Target, a phage tail assembly protein from Pseudomonadota (possibly one domain of it): MTDKTPIAAAVSDALDPNTVTLDYPIQRGDQVINTVKLRKPNAGELRGIKLVDLLQMDVSAVAALLPRITEPTLTAADVNRLDPADLVAIGTLTAGFFLPKAQREFLTA

Starting design, a 67-residue minibinder: SSISESEAEAFYRLQLRNIRRLVARLRRRAREAGDPEAIRRLRRRGRRYWRNLERNFRRFMRRLRRQ

Modelled complex:
């Protein structure tokens, strides 16, 4: 009764607009992180981070935010191990949380 | 409320500029780290991303013009 297919699970994750499939997965001991789900931060999670920096995709601002909003939770060390190519995807998704609704439609359509 | 065509185009150009700046900053970090493969991966990902952004913008503009 546990007929699960890894392909079906991977496709489901890829269809979630807030999930990033890493082109270069993070190695964590015996564990490999292939996907990271981001959620929209609340006001408390933005403390110490300038909104304008996130809108401009500042690397330091994005890196400071990620441990607060990722599933699985990325530590600061995990964020430092992210491939720059994957930071492009993550930075653009992060900025999208704060764009006007019309602009988000460009990104999500 | 909907945005005008000129407002939509301005938003698209701003996103392109922000992404190009991000790619440039990350490319510099990869170069300083001595990682030419990361530079190639970054260029490939950036190209894929703004092609997708352009495609989505064109789709959005077609919807806007039908209104």
């Amino acid at each position: 009764m546990t007929d699960k297919t890894p392909i079906a699970a991977a496709v489901s994750d890829a269809l979630d607009p807030n999930t990033v499939t890493l082109d270069y997965p993070i190695q964590r001991g015996d564990q490999v992180i292939n996907t990271v789900k981001l959620r929209k931060p609340n006001a408390g999670e933005l403390r110490g981070i300038k909104l304008v920096d996130l809108l401009q995709m500042d690397v330091s601002a994005v890196a400071a935010l990620l441990p607060r909003i990722t599933e699985p939770t990325l530590t600061a060390a995990d964020v430092n191990r992210l491939d720059p190519a994957d930071l492009v995807a993550i930075g653009t998704l992060t900025a999208g949380f704060f764009l006007p609704k019309a602009q988000r439609e460009f990104l999500t359509a | 409320s909907s945005i005008s065509e000129s407002e939509a185009e301005a938003f698209y150009r701003l996103q392109l500029r922000n992404i190009r700046r991000l790619v440039a900053r990350l490319r510099r970090r990869a170069r300083e780290a001595g990682d030419p493969e990361a530079i190639r991966r970054l260029r490939r990902r950036g190209r894929r991303y703004w092609r997708n952004l352009e495609r989505n913008f064109r789709r959005f503009m077609r919807r806007l013009r039908r209104q």

The target site is largely helical and combines nonpolar residues, including M57, V59, L87, V88, L99, F106 and L107, with polar ones such as D23, Q56 and D83. The binder has two helices and starts without a reliable pose. All structures here are computed, so every effect on binding is a prediction, not a measurement. Each candidate is built on and compared with the baseline, the best design so far.

The first candidate carries F60N in helix 2, where the old residue has no assignable contacts. The modelled interaction is about the same, and the swap is not kept. The pose remains uncertain, so little can be inferred about this position.

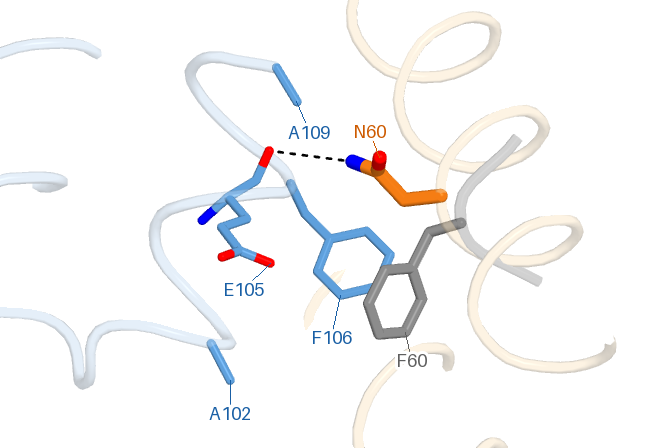
F60N near target F106 and A109, with the old side chain gray, the new one orange and target residues blue. In every panel, a dashed line is a polar contact in that particular model; the text counts only contacts that most of the models share.

The next candidate pairs F11H in helix 1 with R41Y in helix 2, again without known contacts. The modelled interaction gets weaker, and both swaps are dropped. With no reliable pose on either side, contacts cannot explain the decline.

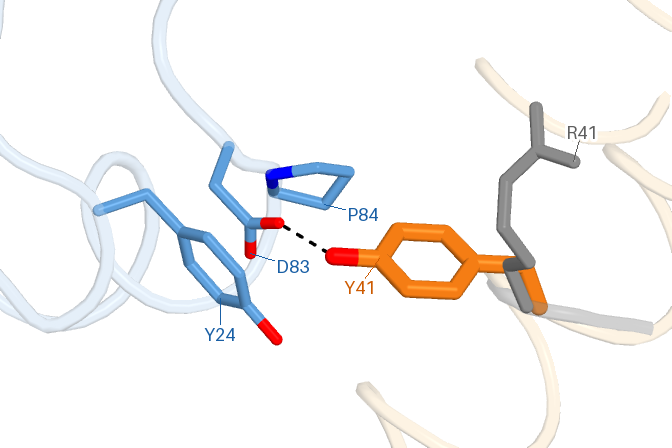
R41Y near target Y24, D83 and P84, with the old binder laid onto the new pose.

N18L in helix 1 and L42T in helix 2 follow, still on the unplaced starting design. The modelled interaction gets stronger, and this candidate becomes the baseline. A pose now emerges in which L18 rests against target Q56 and M57, while T42 grazes P84, A85 and V88. Leucine may suit the nonpolar methionine, but neither swap is tested alone here.

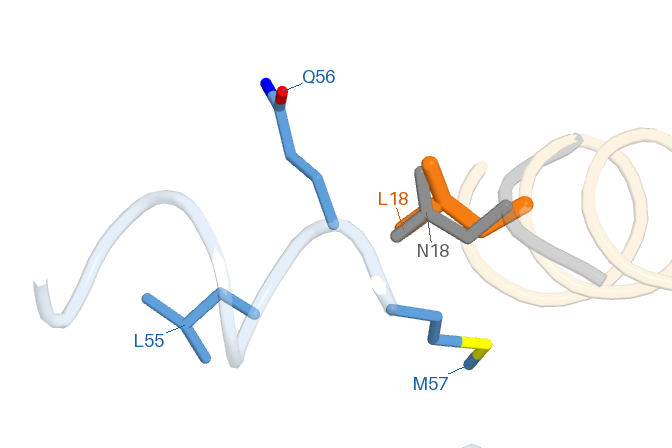
N18L near target L55, Q56 and M57.

R25T and R45Q replace two arginines. R25 brushes target D58 and V59, while R45 lies against D23, A85 and V88 and forms salt bridges with D23 and D86. The modelled interaction becomes much weaker, and the baseline stands. No dependable pose remains. Neutral glutamine cannot form those salt bridges, a plausible cause, although R25T may contribute.

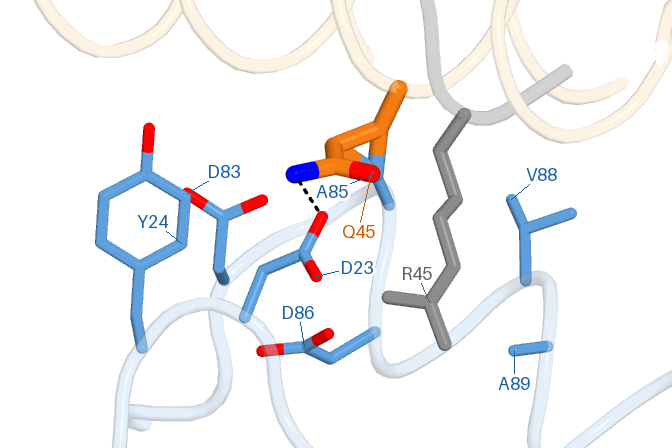
R45Q near target D23, A85, D86 and V88.

I19M alters a residue touching target M57, and R41F removes an arginine that lies against Y24 and forms a salt bridge with D83. The pair is rejected, as the modelled interaction weakens sharply. The binder can no longer be placed reliably, possibly because another charge pair is lost, though the two effects are not separated.

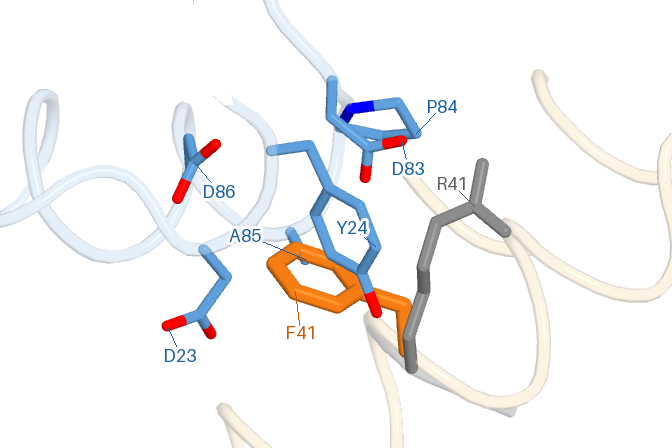
R41F near target Y24 and D83, with the variant laid onto the earlier pose.

A38I enlarges a residue that just reaches target P84, and R48L replaces a salt-bridge partner of D23. The modelled interaction is far weaker, and neither swap is retained. The pose is again uncertain. Isoleucine may crowd the proline, or leucine may leave the aspartate short of positive charge.

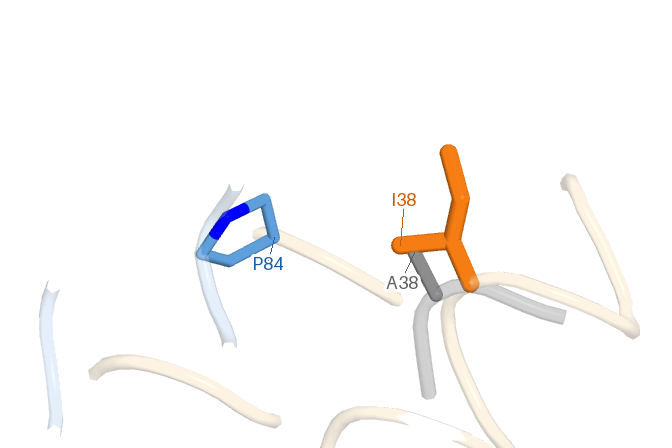
A38I near target P84, with the variant laid onto the earlier pose.

F11L and L22M both alter nonpolar contacts of helix 1. F11 sits against target L99, Q103 and F106, and L22 against M57 and V88. A much weaker modelled interaction leaves the baseline unchanged. No pose is well defined, which suggests that nonpolar character alone is insufficient at one or both positions.

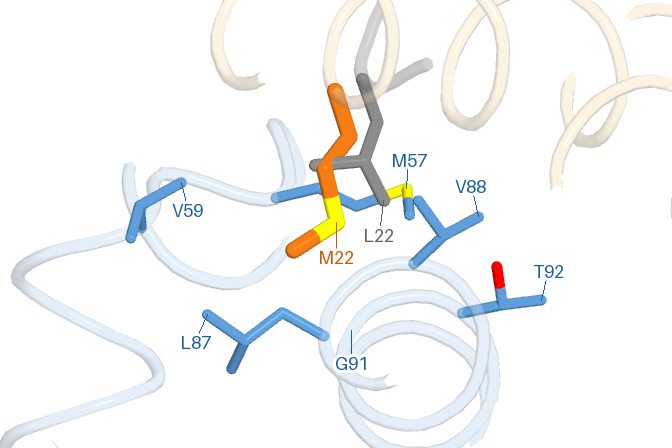
L22M near target M57, V59, L87 and V88.

L22F changes the same contact with target M57 and V88, alongside M61I at a position with no persistent target contact. The modelled interaction strengthens, and both swaps are carried forward. F22 keeps the leucine's partners and adds V59, L87 and G91, while I61 stays off the interface. The ring probably fills this hydrophobic patch more fully, though an indirect effect of M61I is not excluded. Elsewhere, binder L18 loses target M57, L26 loses P84, and R44 loses its hydrogen bond to Y24.

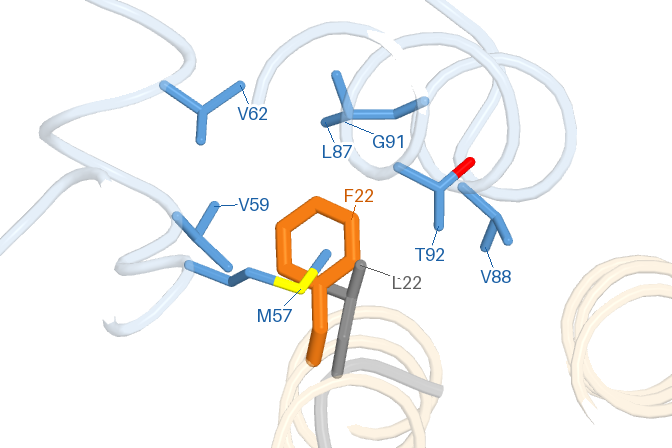
L22F near target M57, V59, L87, V88 and G91.

N56K is made alone, at a helix 2 residue that hydrogen-bonds to the backbone of target L107 and touches A109. The modelled interaction gets stronger, giving a new baseline. K56 preserves the hydrogen bond and now lies along L107 instead of A109, and binder L18 regains target M57. Lysine probably suits this spot because it combines a hydrogen-bond donor with a long aliphatic stem.

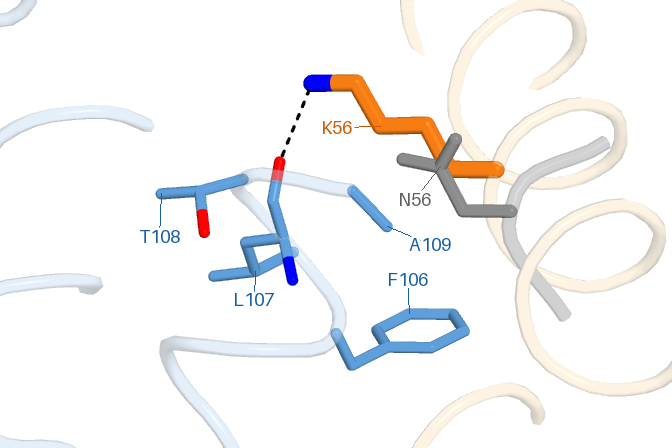
N56K near target F106, L107 and A109.

L26Y replaces a leucine nestled against target V59, L87 and V88, while N52G changes a residue with no lasting target contact. The modelled interaction falls off steeply, and the candidate is discarded. Its pose is unresolved. Tyrosine may be too bulky or polar for the patch, and glycine may destabilize helix 2.

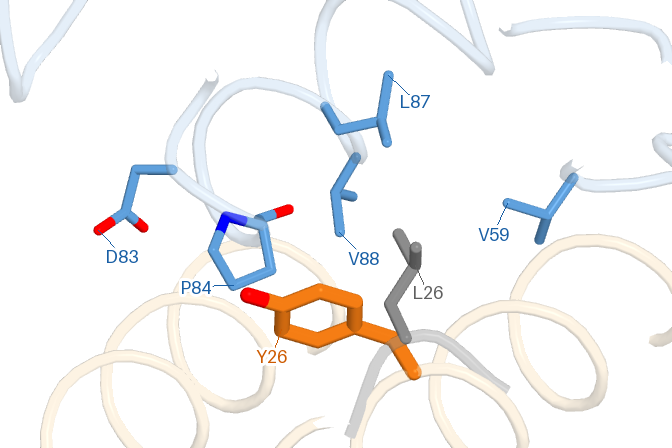
L26Y near target V59, L87 and V88, with the variant laid onto the earlier pose.

Q15F changes a glutamine that only skims target L99, and F57R changes a ring resting on F106. With these swaps the modelled interaction grows stronger, and both enter the baseline. F15 meets target A95, L99 and L107, and R57 still contacts F106. Binder I19 also gains target M57, and F60 gains A109. Better coverage of nonpolar surface by F15 is a likely reason, but the swaps are not isolated.

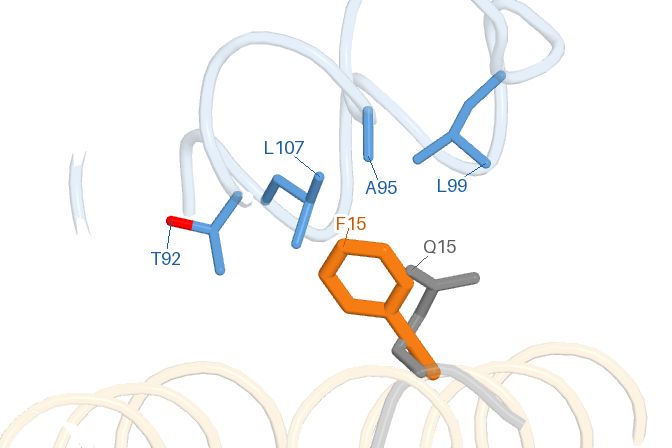
Q15F near target T92, A95, L99 and L107.

F22K replaces the ring that covers target M57, V59, L87, V88 and G91, and R29K shortens a residue lightly touching V59. The modelled interaction is greatly weakened, so the baseline holds. The binder has no trustworthy pose. Placing a charge in the hydrophobic patch seems a likelier cause than the conservative swap at its edge.

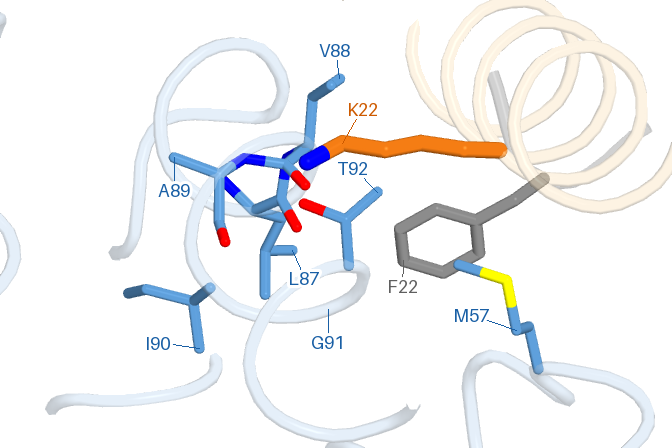
F22K near target M57, L87, V88 and G91, with the variant laid onto the earlier pose.

S2G alters a loop residue in slight contact with target E105, and F11L is retested where the ring now meets L99, Q103, F106 and L107. The modelled interaction gets much weaker, and both swaps are dropped. G2 makes no stable contact, and L11 keeps only Q103 and F106. Binder R45 gains a salt bridge to target D23, but R21 loses its hydrogen bond to Q56, and R41 and K56 lose packing. Both candidates with F11L fare poorly, suggesting that leucine is too small here, although it is never tested alone.

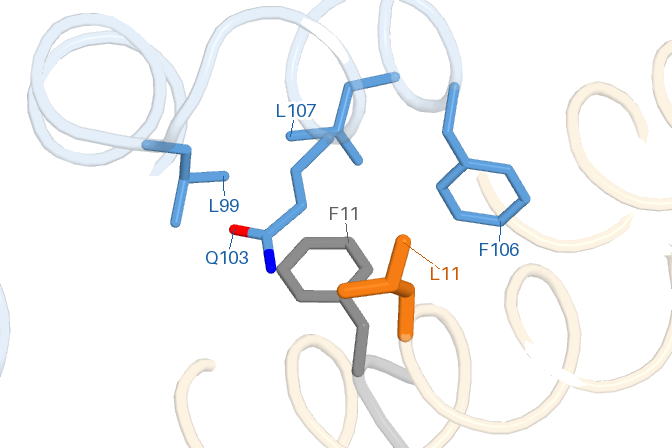
F11L near target L99, Q103, F106 and L107.

R41F now appears alone, replacing the arginine that contacts target Y24, D83 and A85 and forms a salt bridge with D83. The result is a far weaker modelled interaction, and R41 stays. This swap by itself is enough to leave the pose uncertain, presumably because an aromatic ring cannot replace the charge pair.

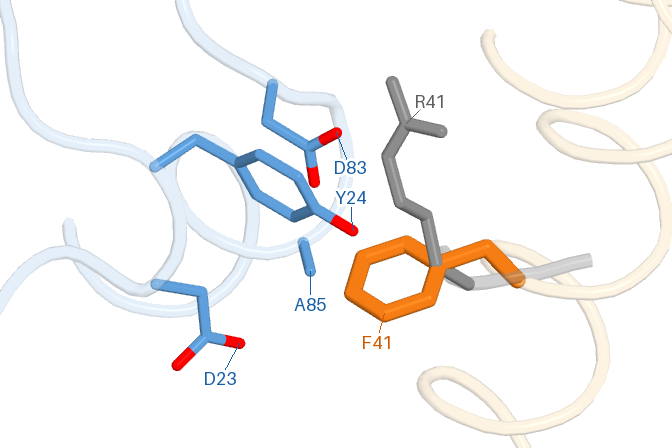
R41F near target Y24, D83 and A85.

I3L changes a loop residue touching target A102, and Y49E a helix 2 residue touching T92. The modelled interaction becomes stronger, and the baseline takes both swaps. L3 extends to Q103 and F106, while E49 rests on V88. Binder F15 trades target L99 for T92, and R45 gains a salt bridge with D23, although R41 loses packing on D83 and A85. Leucine's reach may help, but the contacts show no clear benefit from glutamate, and credit cannot be divided.

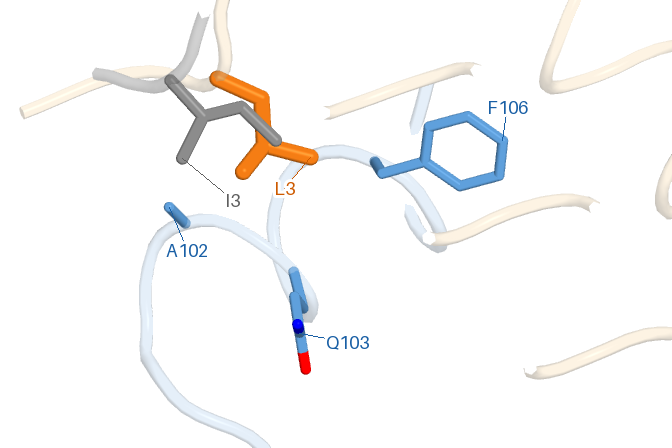
I3L near target A102, Q103 and F106.

L18N restores the original residue where leucine contacts target Q56 and M57. The modelled interaction is essentially unchanged, so L18 remains. N18 keeps M57 and hydrogen-bonds to the backbone of L55. Binder R41 and E49 gain packing, while L3 loses target F106 and the R21 hydrogen bond and R45 salt bridge disappear. These changes may offset one another, and leucine appears dispensable at this stage.

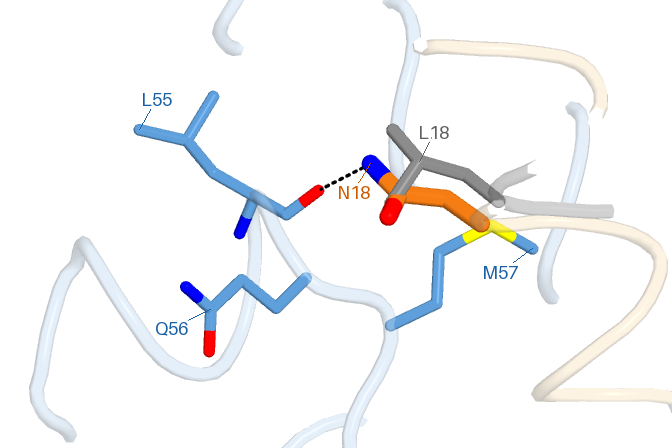
L18N near target L55, Q56 and M57.

L18N is then combined with F60Y, whose old ring lies against target F106 and A109. Again the modelled interaction holds about level, and the baseline is kept. N18 bonds to the L55 backbone while touching Q56 and M57, and Y60 retains both of the ring's partners. The same R21 and R45 links are lost, amid small shifts in packing. The added hydroxyl seems to be tolerated without offering an advantage.

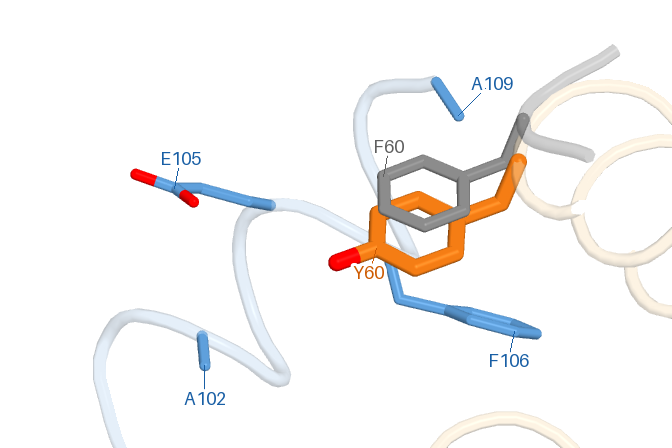
F60Y near target E105, F106 and A109.

The best design overall carries I3L, Q15F, N18L, L22F, L42T, Y49E, N56K, F57R and M61I. Its modelled interaction is far stronger than that of the start, and its predicted interface is well defined.

Final design: SSLSESEAEAFYRLFLRLIRRFVARLRRRAREAGDPEAIRRTRRRGRREWRNLERKRRRFIRRLRRQ

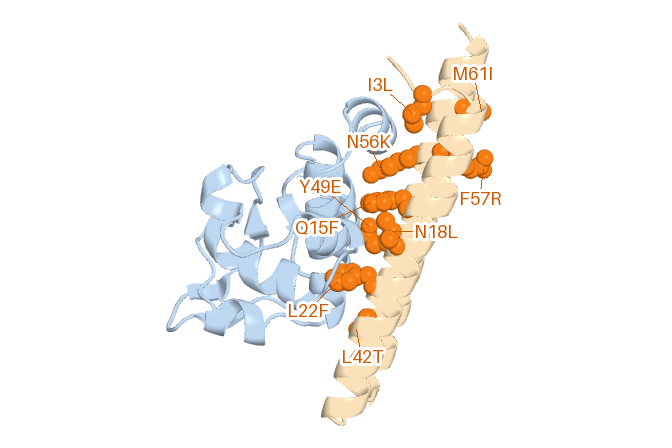
The final complex, with the target pale blue, the binder pale orange and side chains that differ from the start as orange spheres.

The predictions favor a binder that covers two hydrophobic regions of this target with large, well-fitted side chains. Binder F22 and L26 occupy the patch around target V59, L87 and V88. Binder L3, F11 and F60 gather around target F106, with F15 reaching from L107 toward M57. Beside these regions, the models favor arginines at binder positions 41, 45 and 48 facing target D83 and D23, and lysine over asparagine at position 56 against target L107. The evidence is most direct for R41 and K56, which single swaps test.

Binder position 18 accepts leucine or asparagine, and position 60 appears to accept phenylalanine or tyrosine. The predictions argue against removing the arginine charges and, on the less certain evidence of paired swaps, against shrinking F11, putting lysine or methionine at position 22, or putting tyrosine at position 26.